# A minibinder for the cyclic-phosphate processing Receiver domain-containing protein

The target is the cyclic-phosphate processing Receiver domain-containing protein, possibly a single domain of it. Its site is a mostly helical surface, bordered by loops, that mixes aromatic and charged side chains. All structures and binding effects here come from computation, not measurement.

Target sequence: MIDLWLDDERDPEDPRVQELFNADAGMVWVKTVDAAMARLRQGNVGFISLDHDLGTTATGYDLACWIEQRAFHNELPRLAWRVHSANTVGASAIRRAMENADRYWIDHERNASEPESSL

Starting binder, 72 residues: QLSPAERREAYAEAHRGLFERDMGELEASERVREAYAAFVAKPASEMDSDELFERVLAVRRALLEELLRRRQ

Modelled complex:
Amino acid sequence: MIDLWLDDERDPEDPRVQELFNADAGMVWVKTVDAAMARLRQGNVGFISLDHDLGTTATGYDLACWIEQRAFHNELPRLAWRVHSANTVGASAIRRAMENADRYWIDHERNASEPESSL
Amino acid sequence: QLSPAERREAYAEAHRGLFERDMGELEASERVREAYAAFVAKPASEMDSDELFERVLAVRRALLEELLRRRQ
Repeated sequence: MIDLWLDDERDPEDPRVQELFNADAGMVWVKTVDAAMARLRQGNVGFISLDHDLGTTATGYDLACWIEQRAFHNELPRLAWRVHSANTVGASAIRRAMENADRYWIDHERNASEPESSL
Repeated sequence: QLSPAERREAYAEAHRGLFERDMGELEASERVREAYAAFVAKPASEMDSDELFERVLAVRRALLEELLRRRQ
């Protein structure tokens, strides 16, 4: 299981980033939505911390929506998450999407006795 | 248990209601309305999952960008 740090600028190995943003040196640093999606598709991510602003038109919100969609379809293993963005509007949007993902994962876990979930 | 096509329709329906509510509350811009029109122009059952996601995401991006612009 690996932990992802989605941030285009702040290095999770930097002690100041650890102190100010709750990063951890053991986290795998990904700088883009595409890089995060590639790691998530491997199925071995247990945790992600998301920034919103990534220096491109694609944002942490785009990734959160993708995670939510995958969770809805039961196509991504459940992971824990946190948001570490100073963009309060973006952070709230990410939390809403990830809370939806949590609800979908809980629904799938409730149905785990059904044959579909065992495929 | 829902089939894959039924899940796509349920996904689309879940967002459609929320989008209509959010668009009304925000007095949404032409950009938001255009993205929504594209999302509803084709039944979700006629899209694959990637196409459906991209149309849903376009509406979600447009709504968030409106909120971010108003924050300033």

The binder starts with Phe53, Leu57, Arg60, Arg61, Leu64, Leu68 and Arg71 of helix 3 against the target, joined by Tyr11 of helix 1. Each candidate mutates the working design, the best one so far. Residues belong to the binder unless marked as the target's.

## Helix 3 and the flanking helix 1

The first candidate is Leu18→Glu + Arg31→Glu + Leu68→Glu. Of the old residues, only Leu68 has a steady contact, with target Val89. Predicted binding is stronger, and this becomes the working design. Glu18 forms a salt bridge with target Arg96 and a hydrogen bond with target Asn100, and Asp22 now pairs with that arginine too. Glu68 keeps target Val89 and hydrogen-bonds to target Asn87, while Glu31 finds no steady partner. The new polar contacts probably explain the gain.

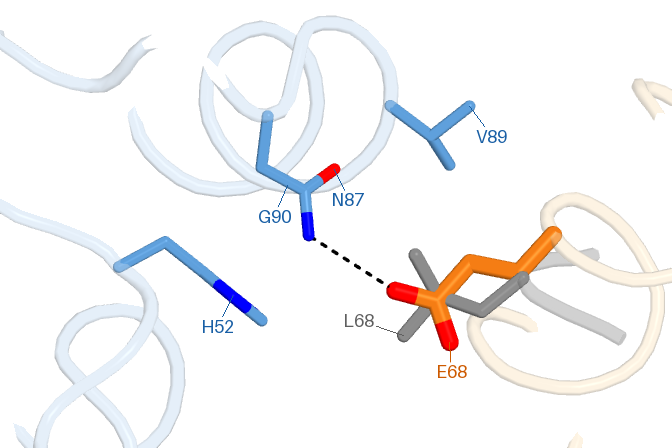
Leu68→Glu beside target Asn87 and Val89, with the old side chain gray, the new one orange and target residues blue. Dashes in these pictures mark polar contacts in a single prediction; a bond that most other predictions lack is treated as absent in the text.

Glu18→Gln + Arg60→Thr neutralizes a partner of target Arg96 and removes an arginine that lies against target Tyr61 and Cys65, hydrogen-bonds to that tyrosine and pairs with target Glu68. The predicted loss is large. The binder cannot be placed reliably, perhaps because two salt bridges go at once.

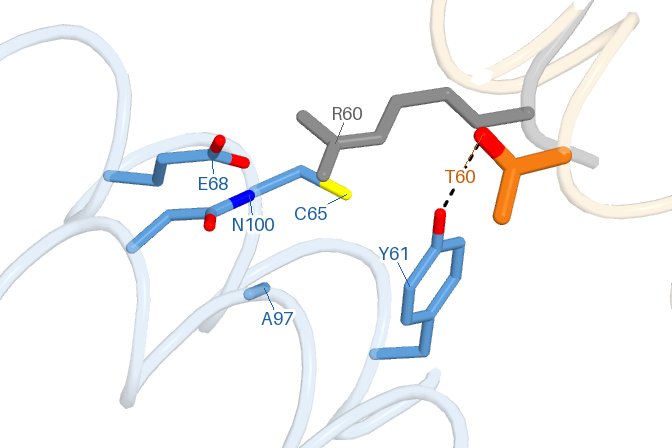
Arg60→Thr near target Tyr61, Cys65 and Glu68.

Leu64→Lys + Leu67→Asn + Glu68→Thr changes three residues around target Val89. Leu64 also meets target Tyr61, and Glu68 bonds to target Asn87. The candidate comes out far behind in the prediction. No dependable complex emerges, and this partly nonpolar patch may poorly tolerate polar replacements for leucine.

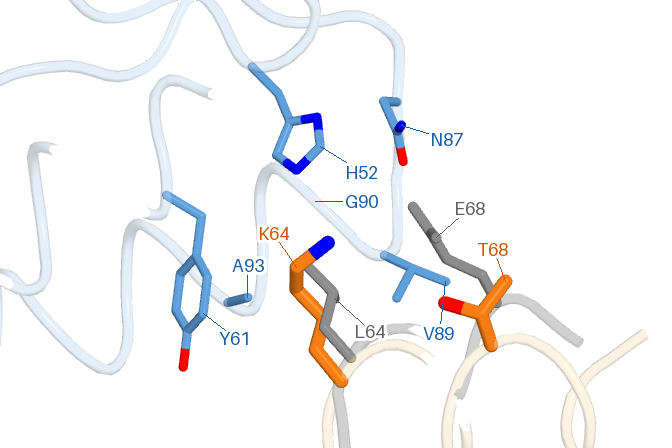
Leu64→Lys + Glu68→Thr near target Tyr61, Asn87 and Val89.

Arg7→Glu + Arg61→Leu replaces one arginine that grazes target Phe72, His73 and His108, and another paired with target Asp62. Predicted binding is much weaker. Glu7 stays marginal, and Leu61 rests against target Tyr61. That packing may not repay the lost salt bridge, though the charge reversal at position 7 could also matter.

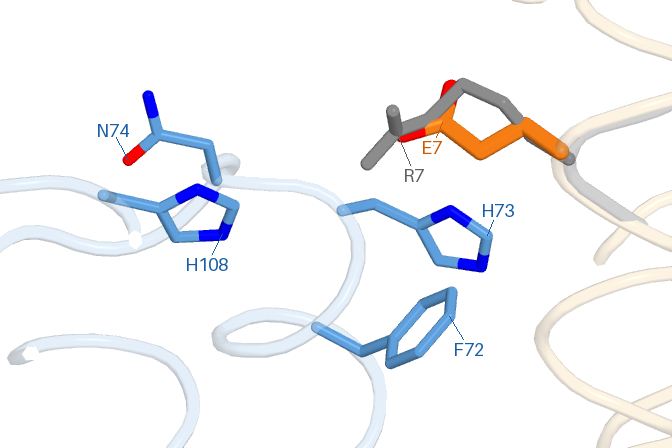
Arg7→Glu near target Phe72, His73 and His108.

In Leu57→Lys + Glu68→Tyr, the old leucine covers target Cys65 and the glutamate reaches target Asn87 and Val89. A large predicted loss follows, with the binder's position left uncertain. Burying a charge at position 57 or crowding the target loop with a ring could be responsible.

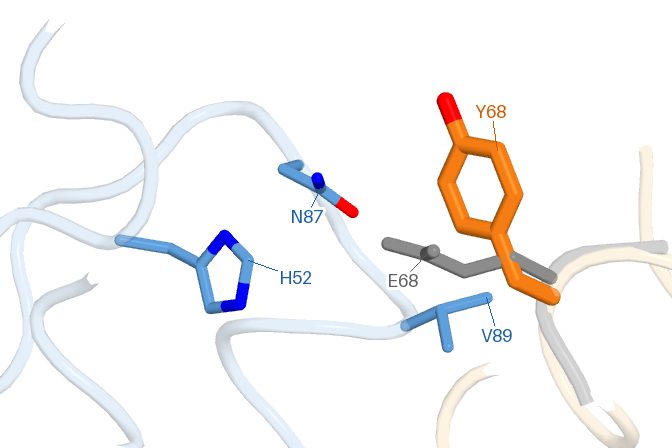
Glu68→Tyr beside target His52, Asn87 and Val89.

Arg7→Phe + Ser49→Gln alters two light contacts, the first around target Phe72 and the second with target Gln69. This candidate falls behind in the prediction. Phe7 and Ala10 both settle against target Phe72, while Gln49 meets target Gln69 and His73 and hydrogen-bonds to target Glu75. These added contacts do not explain the loss.

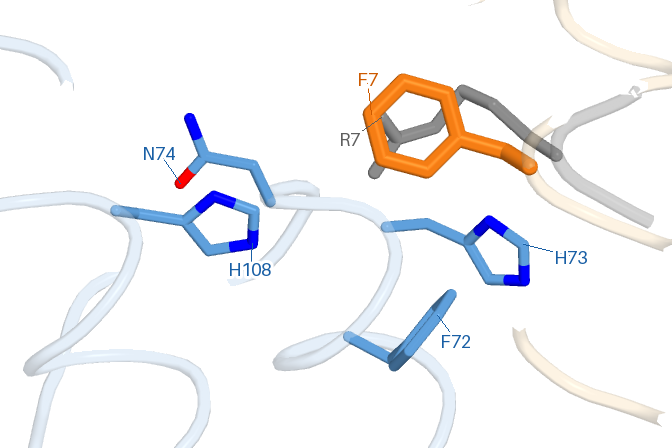
Arg7→Phe near target Phe72 and His73.

## Around the target's aromatic side chains

Ala14→Ile + Leu64→Val enlarges a residue that just reaches target Tyr104 and shortens one lying on target Tyr61 and Val89. The result is a predicted gain, and both mutations enter the working design. Ile14 fits against target Phe72 and Tyr104. Val64 keeps target Tyr61, Leu67 closes on target Val89, and Glu68 sits near the like-charged target Asp53. Better nonpolar fit is a likely reason, but neither mutation is tested alone.

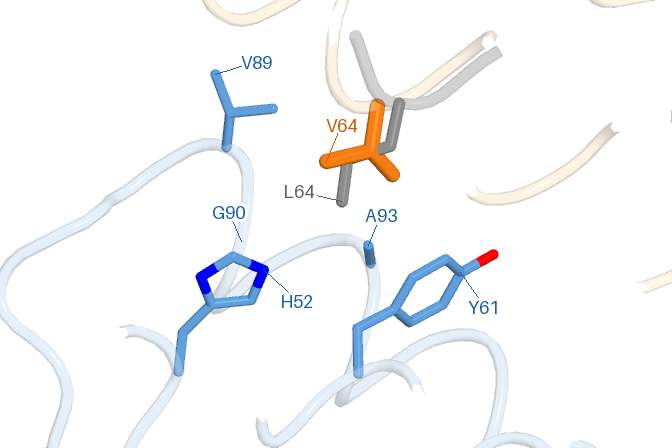
Leu64→Val near target Tyr61, Val89 and Ala93.

Next is Arg7→Gln + Glu18→Leu + Ser49→Val. In the working design Arg7 rests on target His73, Glu18 bonds to target Asn100 near the like-charged target Glu68, and Ser49 skims target Gln69 and His73. Predicted binding drops sharply. Gln7 and Val49 make only faint contact, Leu18 has no steady partner, and Ile14 and Leu67 lose target Tyr104 and Val89, respectively. Helix 1 may be less well anchored.

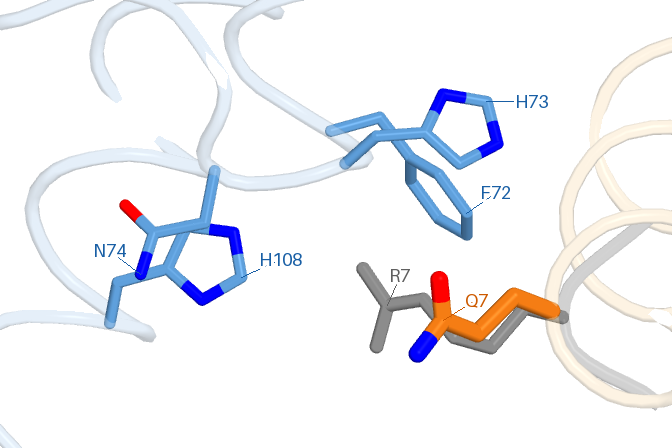
Arg7→Gln near target Phe72 and His73.

Arg60→Ala + Val64→Trp + Glu68→Val replaces the residues that meet target Glu68, Tyr61 and Asn87, respectively. It finishes far behind in the prediction and has no well-defined placement. Lost polar bonds and the bulk of tryptophan are both plausible causes.

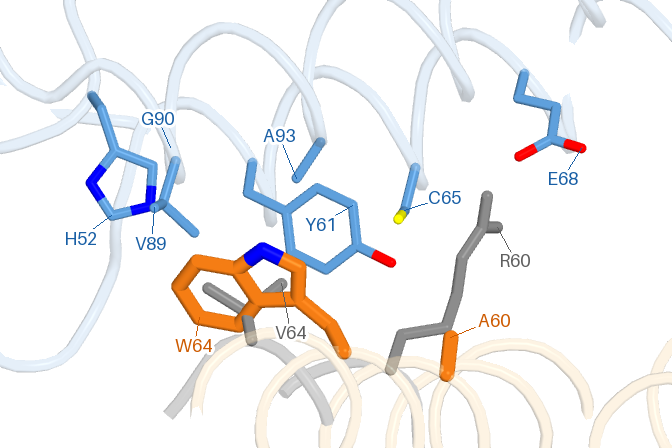
Arg60→Ala + Val64→Trp near target Tyr61, Cys65, Glu68 and Val89.

## Beside target Gln69 and His73

Gln1→Gly + Ser49→Glu changes a terminal residue with no steady contact and the serine at the edge of target Gln69 and His73. Predicted binding is about the same, so the working design stays. Glu49 leans on target His73 but approaches target Glu75, where repulsion might offset any benefit.

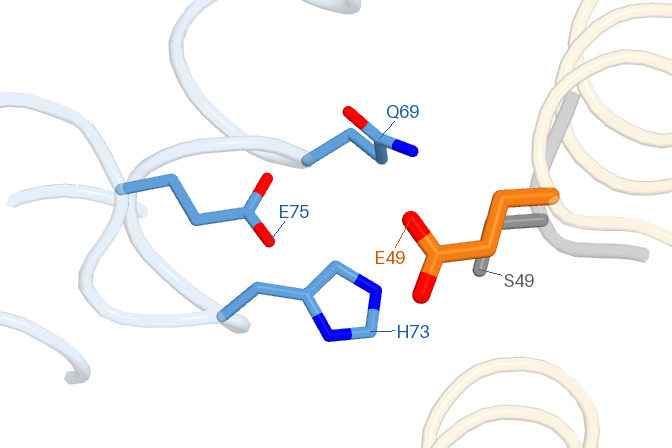
Ser49→Glu beside target Gln69, His73 and Glu75.

Tyr36→Phe + Ser49→Glu combines that same serine mutation with one in helix 2, where Tyr36 has no steady target contact. The prediction is essentially level, and neither is kept. Glu49 hydrogen-bonds to target His73 this time, suggesting that contacts at this rim add little.

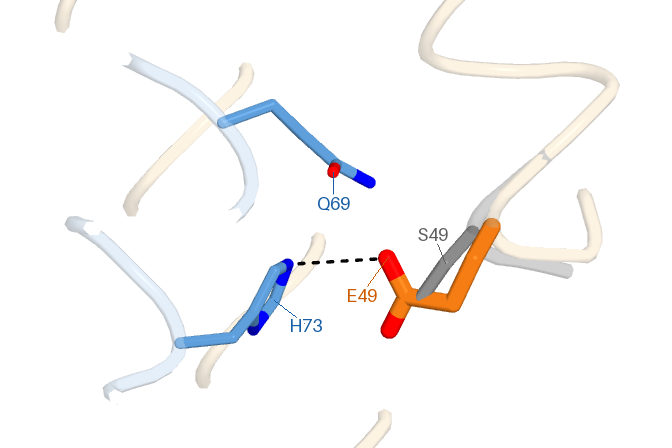
Ser49→Glu beside target Gln69 and His73.

Tyr11→Met + Ile14→Leu + Phe53→Met reshapes a broad patch. Tyr11 touches target Gln69 and Phe72, Ile14 touches target Phe72 and Tyr104, and Phe53 covers target Cys65, Trp66 and Gln69. The predicted loss is large, and the bound arrangement is unclear. Since all the replacements are hydrophobic, side-chain shape probably matters here too.

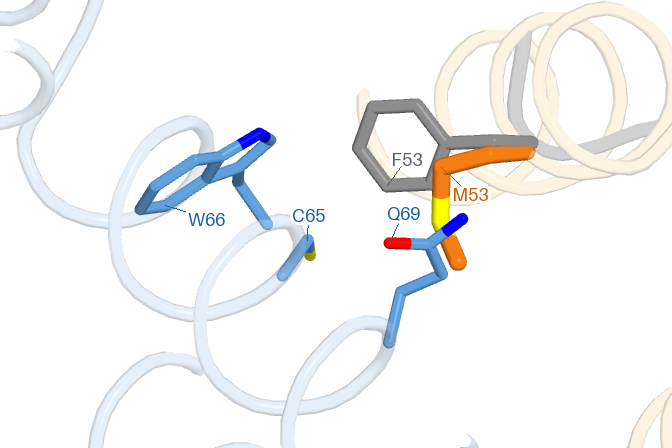
Phe53→Met, laid onto the earlier design's pose, beside target Cys65, Trp66 and Gln69.

Phe53→Asp + Leu67→Val + Glu68→His replaces the same phenylalanine and two neighbors of target Val89, one also bonded to target Asn87. Predicted binding is far weaker, with no reliable placement. Putting a carboxylate against target Cys65 and Trp66 is likely costly, though the other mutations may contribute.

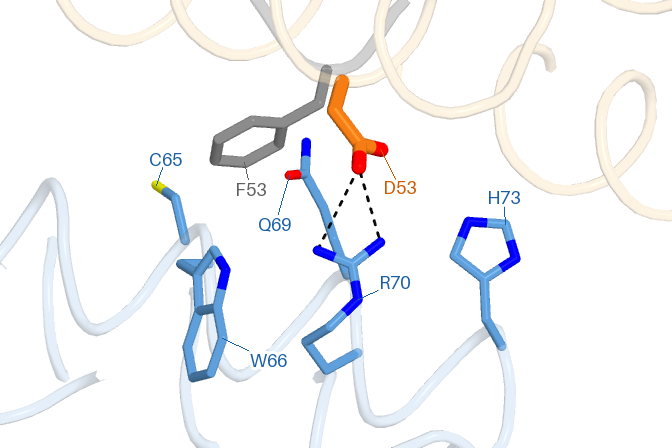
Phe53→Asp beside target Cys65, Trp66 and Gln69.

## The middle and ends of the interface

Arg7→Ser + Arg60→Met removes the arginine on target His73 and the one bonded to target Tyr61 and Glu68. The candidate trails by a wide margin in the prediction. Ser7 hydrogen-bonds to target His73, and His15 picks up target Glu68. Met60 still lies on target Tyr61 and Cys65 but makes neither polar bond, which suggests that packing alone is insufficient there. Ile14, Glu18 and Leu67 also lose contacts.

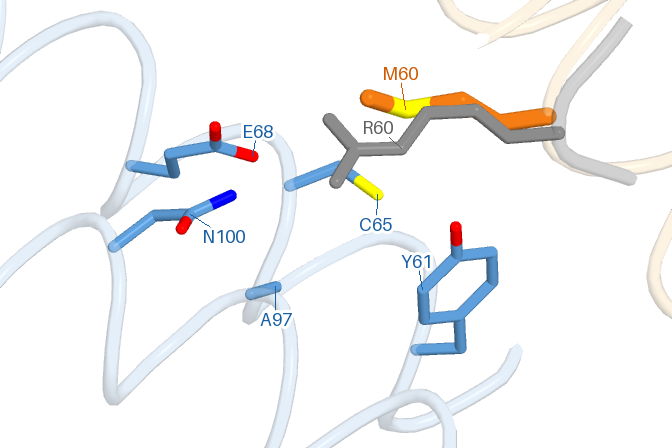
Arg60→Met near target Tyr61, Cys65 and Glu68.

His15→Gln + Val64→Leu changes a histidine that brushes target Glu68 and the valine on target Tyr61. Predicted binding is weaker. Gln15 remains peripheral and Leu64 adds target Val89 and Ala93, but the hydrogen bonds to target Tyr61 and Asn100 disappear. The longer leucine may shift how the binder sits, although the mutation at position 15 could share the blame.

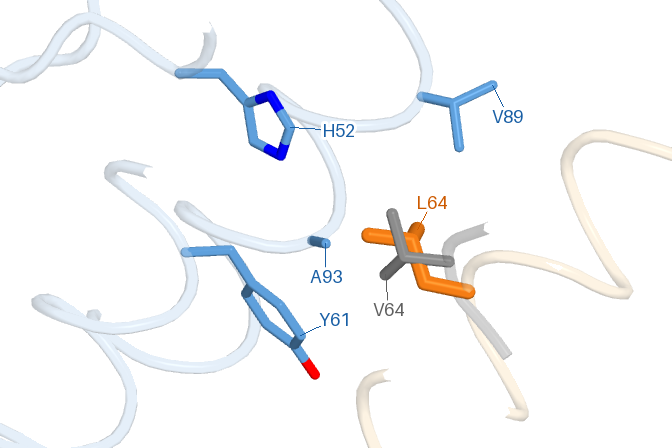
Val64→Leu near target Tyr61, Val89 and Ala93.

Arg7→Leu + Ala10→Tyr replaces the arginine on target His73 and an alanine just reaching target Phe72. It brings a large predicted loss. Both new side chains meet target Phe72, while Ile14 loses target Tyr104 and Glu18 loses target Asn100. Added bulk may displace helix 1.

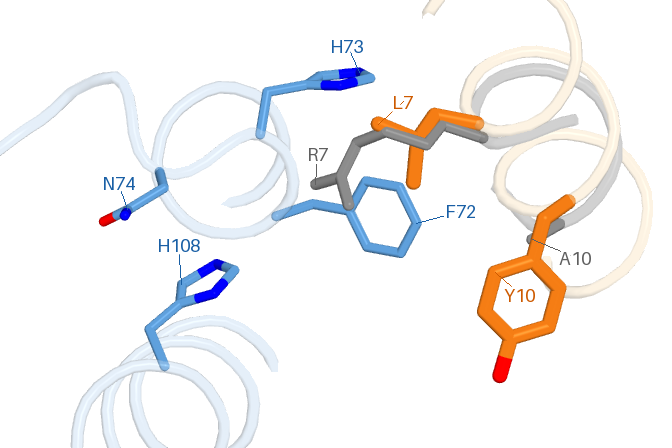
Arg7→Leu + Ala10→Tyr near target Phe72 and His73.

With Arg7→Asn + Leu67→Ile, the contacts involved are target His73 and Val89, respectively. The prediction puts this candidate far behind. Ile67 keeps its partner, but Asn7 only grazes the target, and helix 1 loses target Tyr104 and Asn100. Arginine's reach or charge may be what is missing.

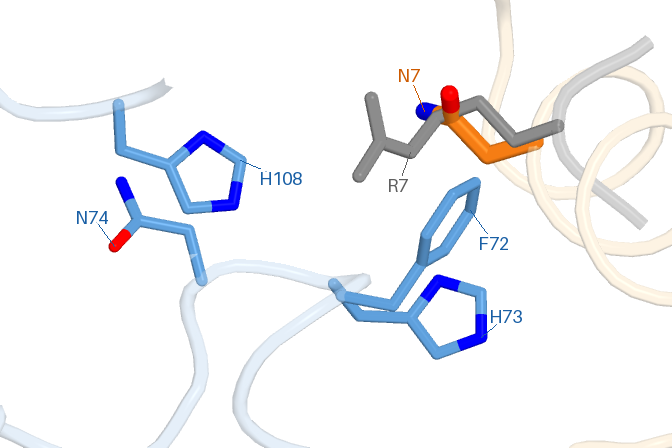
Arg7→Asn near target Phe72 and His73.

Glu18→Asp + Arg71→Lys preserves both charges. Glu18 bonds to target Asn100, while Arg71 bonds to target Thr88 and lies against target Val89. Predicted binding hardly changes, and the working design stays. Lys71 reproduces both contacts, whereas Asp18 only skims target Arg96 and Ile14 loses target Tyr104. The contacts with target Asn100 and Tyr104 therefore seem dispensable, and their absence alone is unlikely to explain earlier losses.

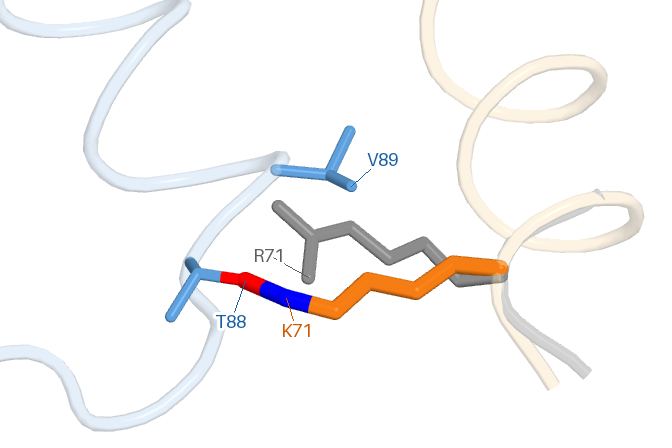
Arg71→Lys beside target Thr88 and Val89.

Glu18→Asp + Asp22→Trp + Val64→Phe changes partners of target Asn100, Arg96 and Tyr61, respectively. Predicted binding is much weaker. Neither Asp18 nor Trp22 holds a steady contact, and Phe64 trades target Tyr61 for target His52, Val89, Gly90 and Ala93. Since Asp18 is tolerated in the previous candidate, the lost salt bridge or the bulk at position 64 is the likelier cause.

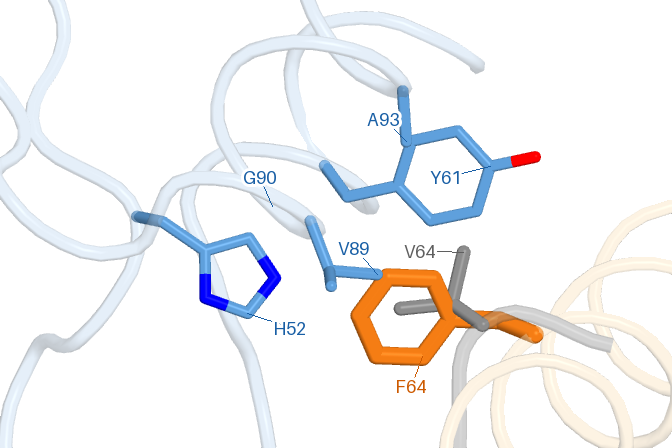
Val64→Phe among target His52, Tyr61, Val89, Gly90 and Ala93.

## The whole interface

The best design overall carries Ala14→Ile + Leu18→Glu + Arg31→Glu + Leu64→Val + Leu68→Glu. It comes out far ahead of the start in the prediction, and its interface is modelled with confidence.

Final sequence: QLSPAERREAYAEIHRGEFERDMGELEASEEVREAYAAFVAKPASEMDSDELFERVLAVRRALVEELERRRQ

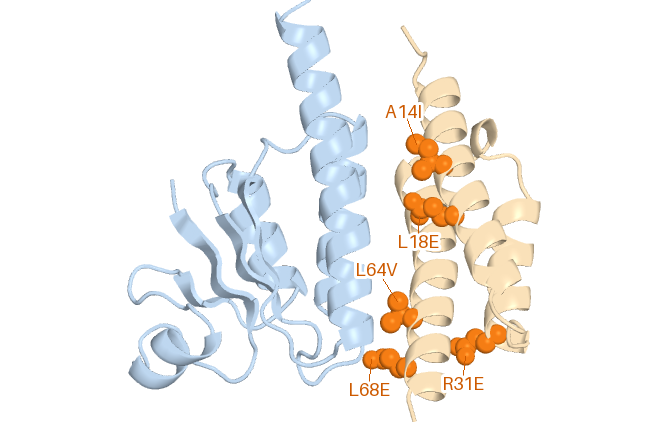
The final complex, with the target pale blue, the binder pale orange and side chains that differ from the start as orange spheres.

The predictions favor a close-fitting nonpolar surface supported by polar bonds, although every candidate combines mutations, so individual roles remain inferences. Aromatic Tyr11 and Phe53 and aliphatic Ile14 and Leu57 cover the target helix from Cys65 to Phe72. A compact valine at position 64 suits target Tyr61, with Leu67 on target Val89.

Among charged residues, the predictions favor Arg60 and Arg61 facing target Glu68 and Asp62, acids at positions 18 and 22 near target Arg96, and binder Glu68 beside target Asn87. Position 71 accepts arginine or lysine, and position 49 serine or glutamate. Arg7 appears worth keeping, as every candidate replacing it shows a predicted loss. The changes to avoid are removing salt-bridging arginines, putting charge into the nonpolar contacts, exchanging the interface rings for flexible chains, and enlarging position 64.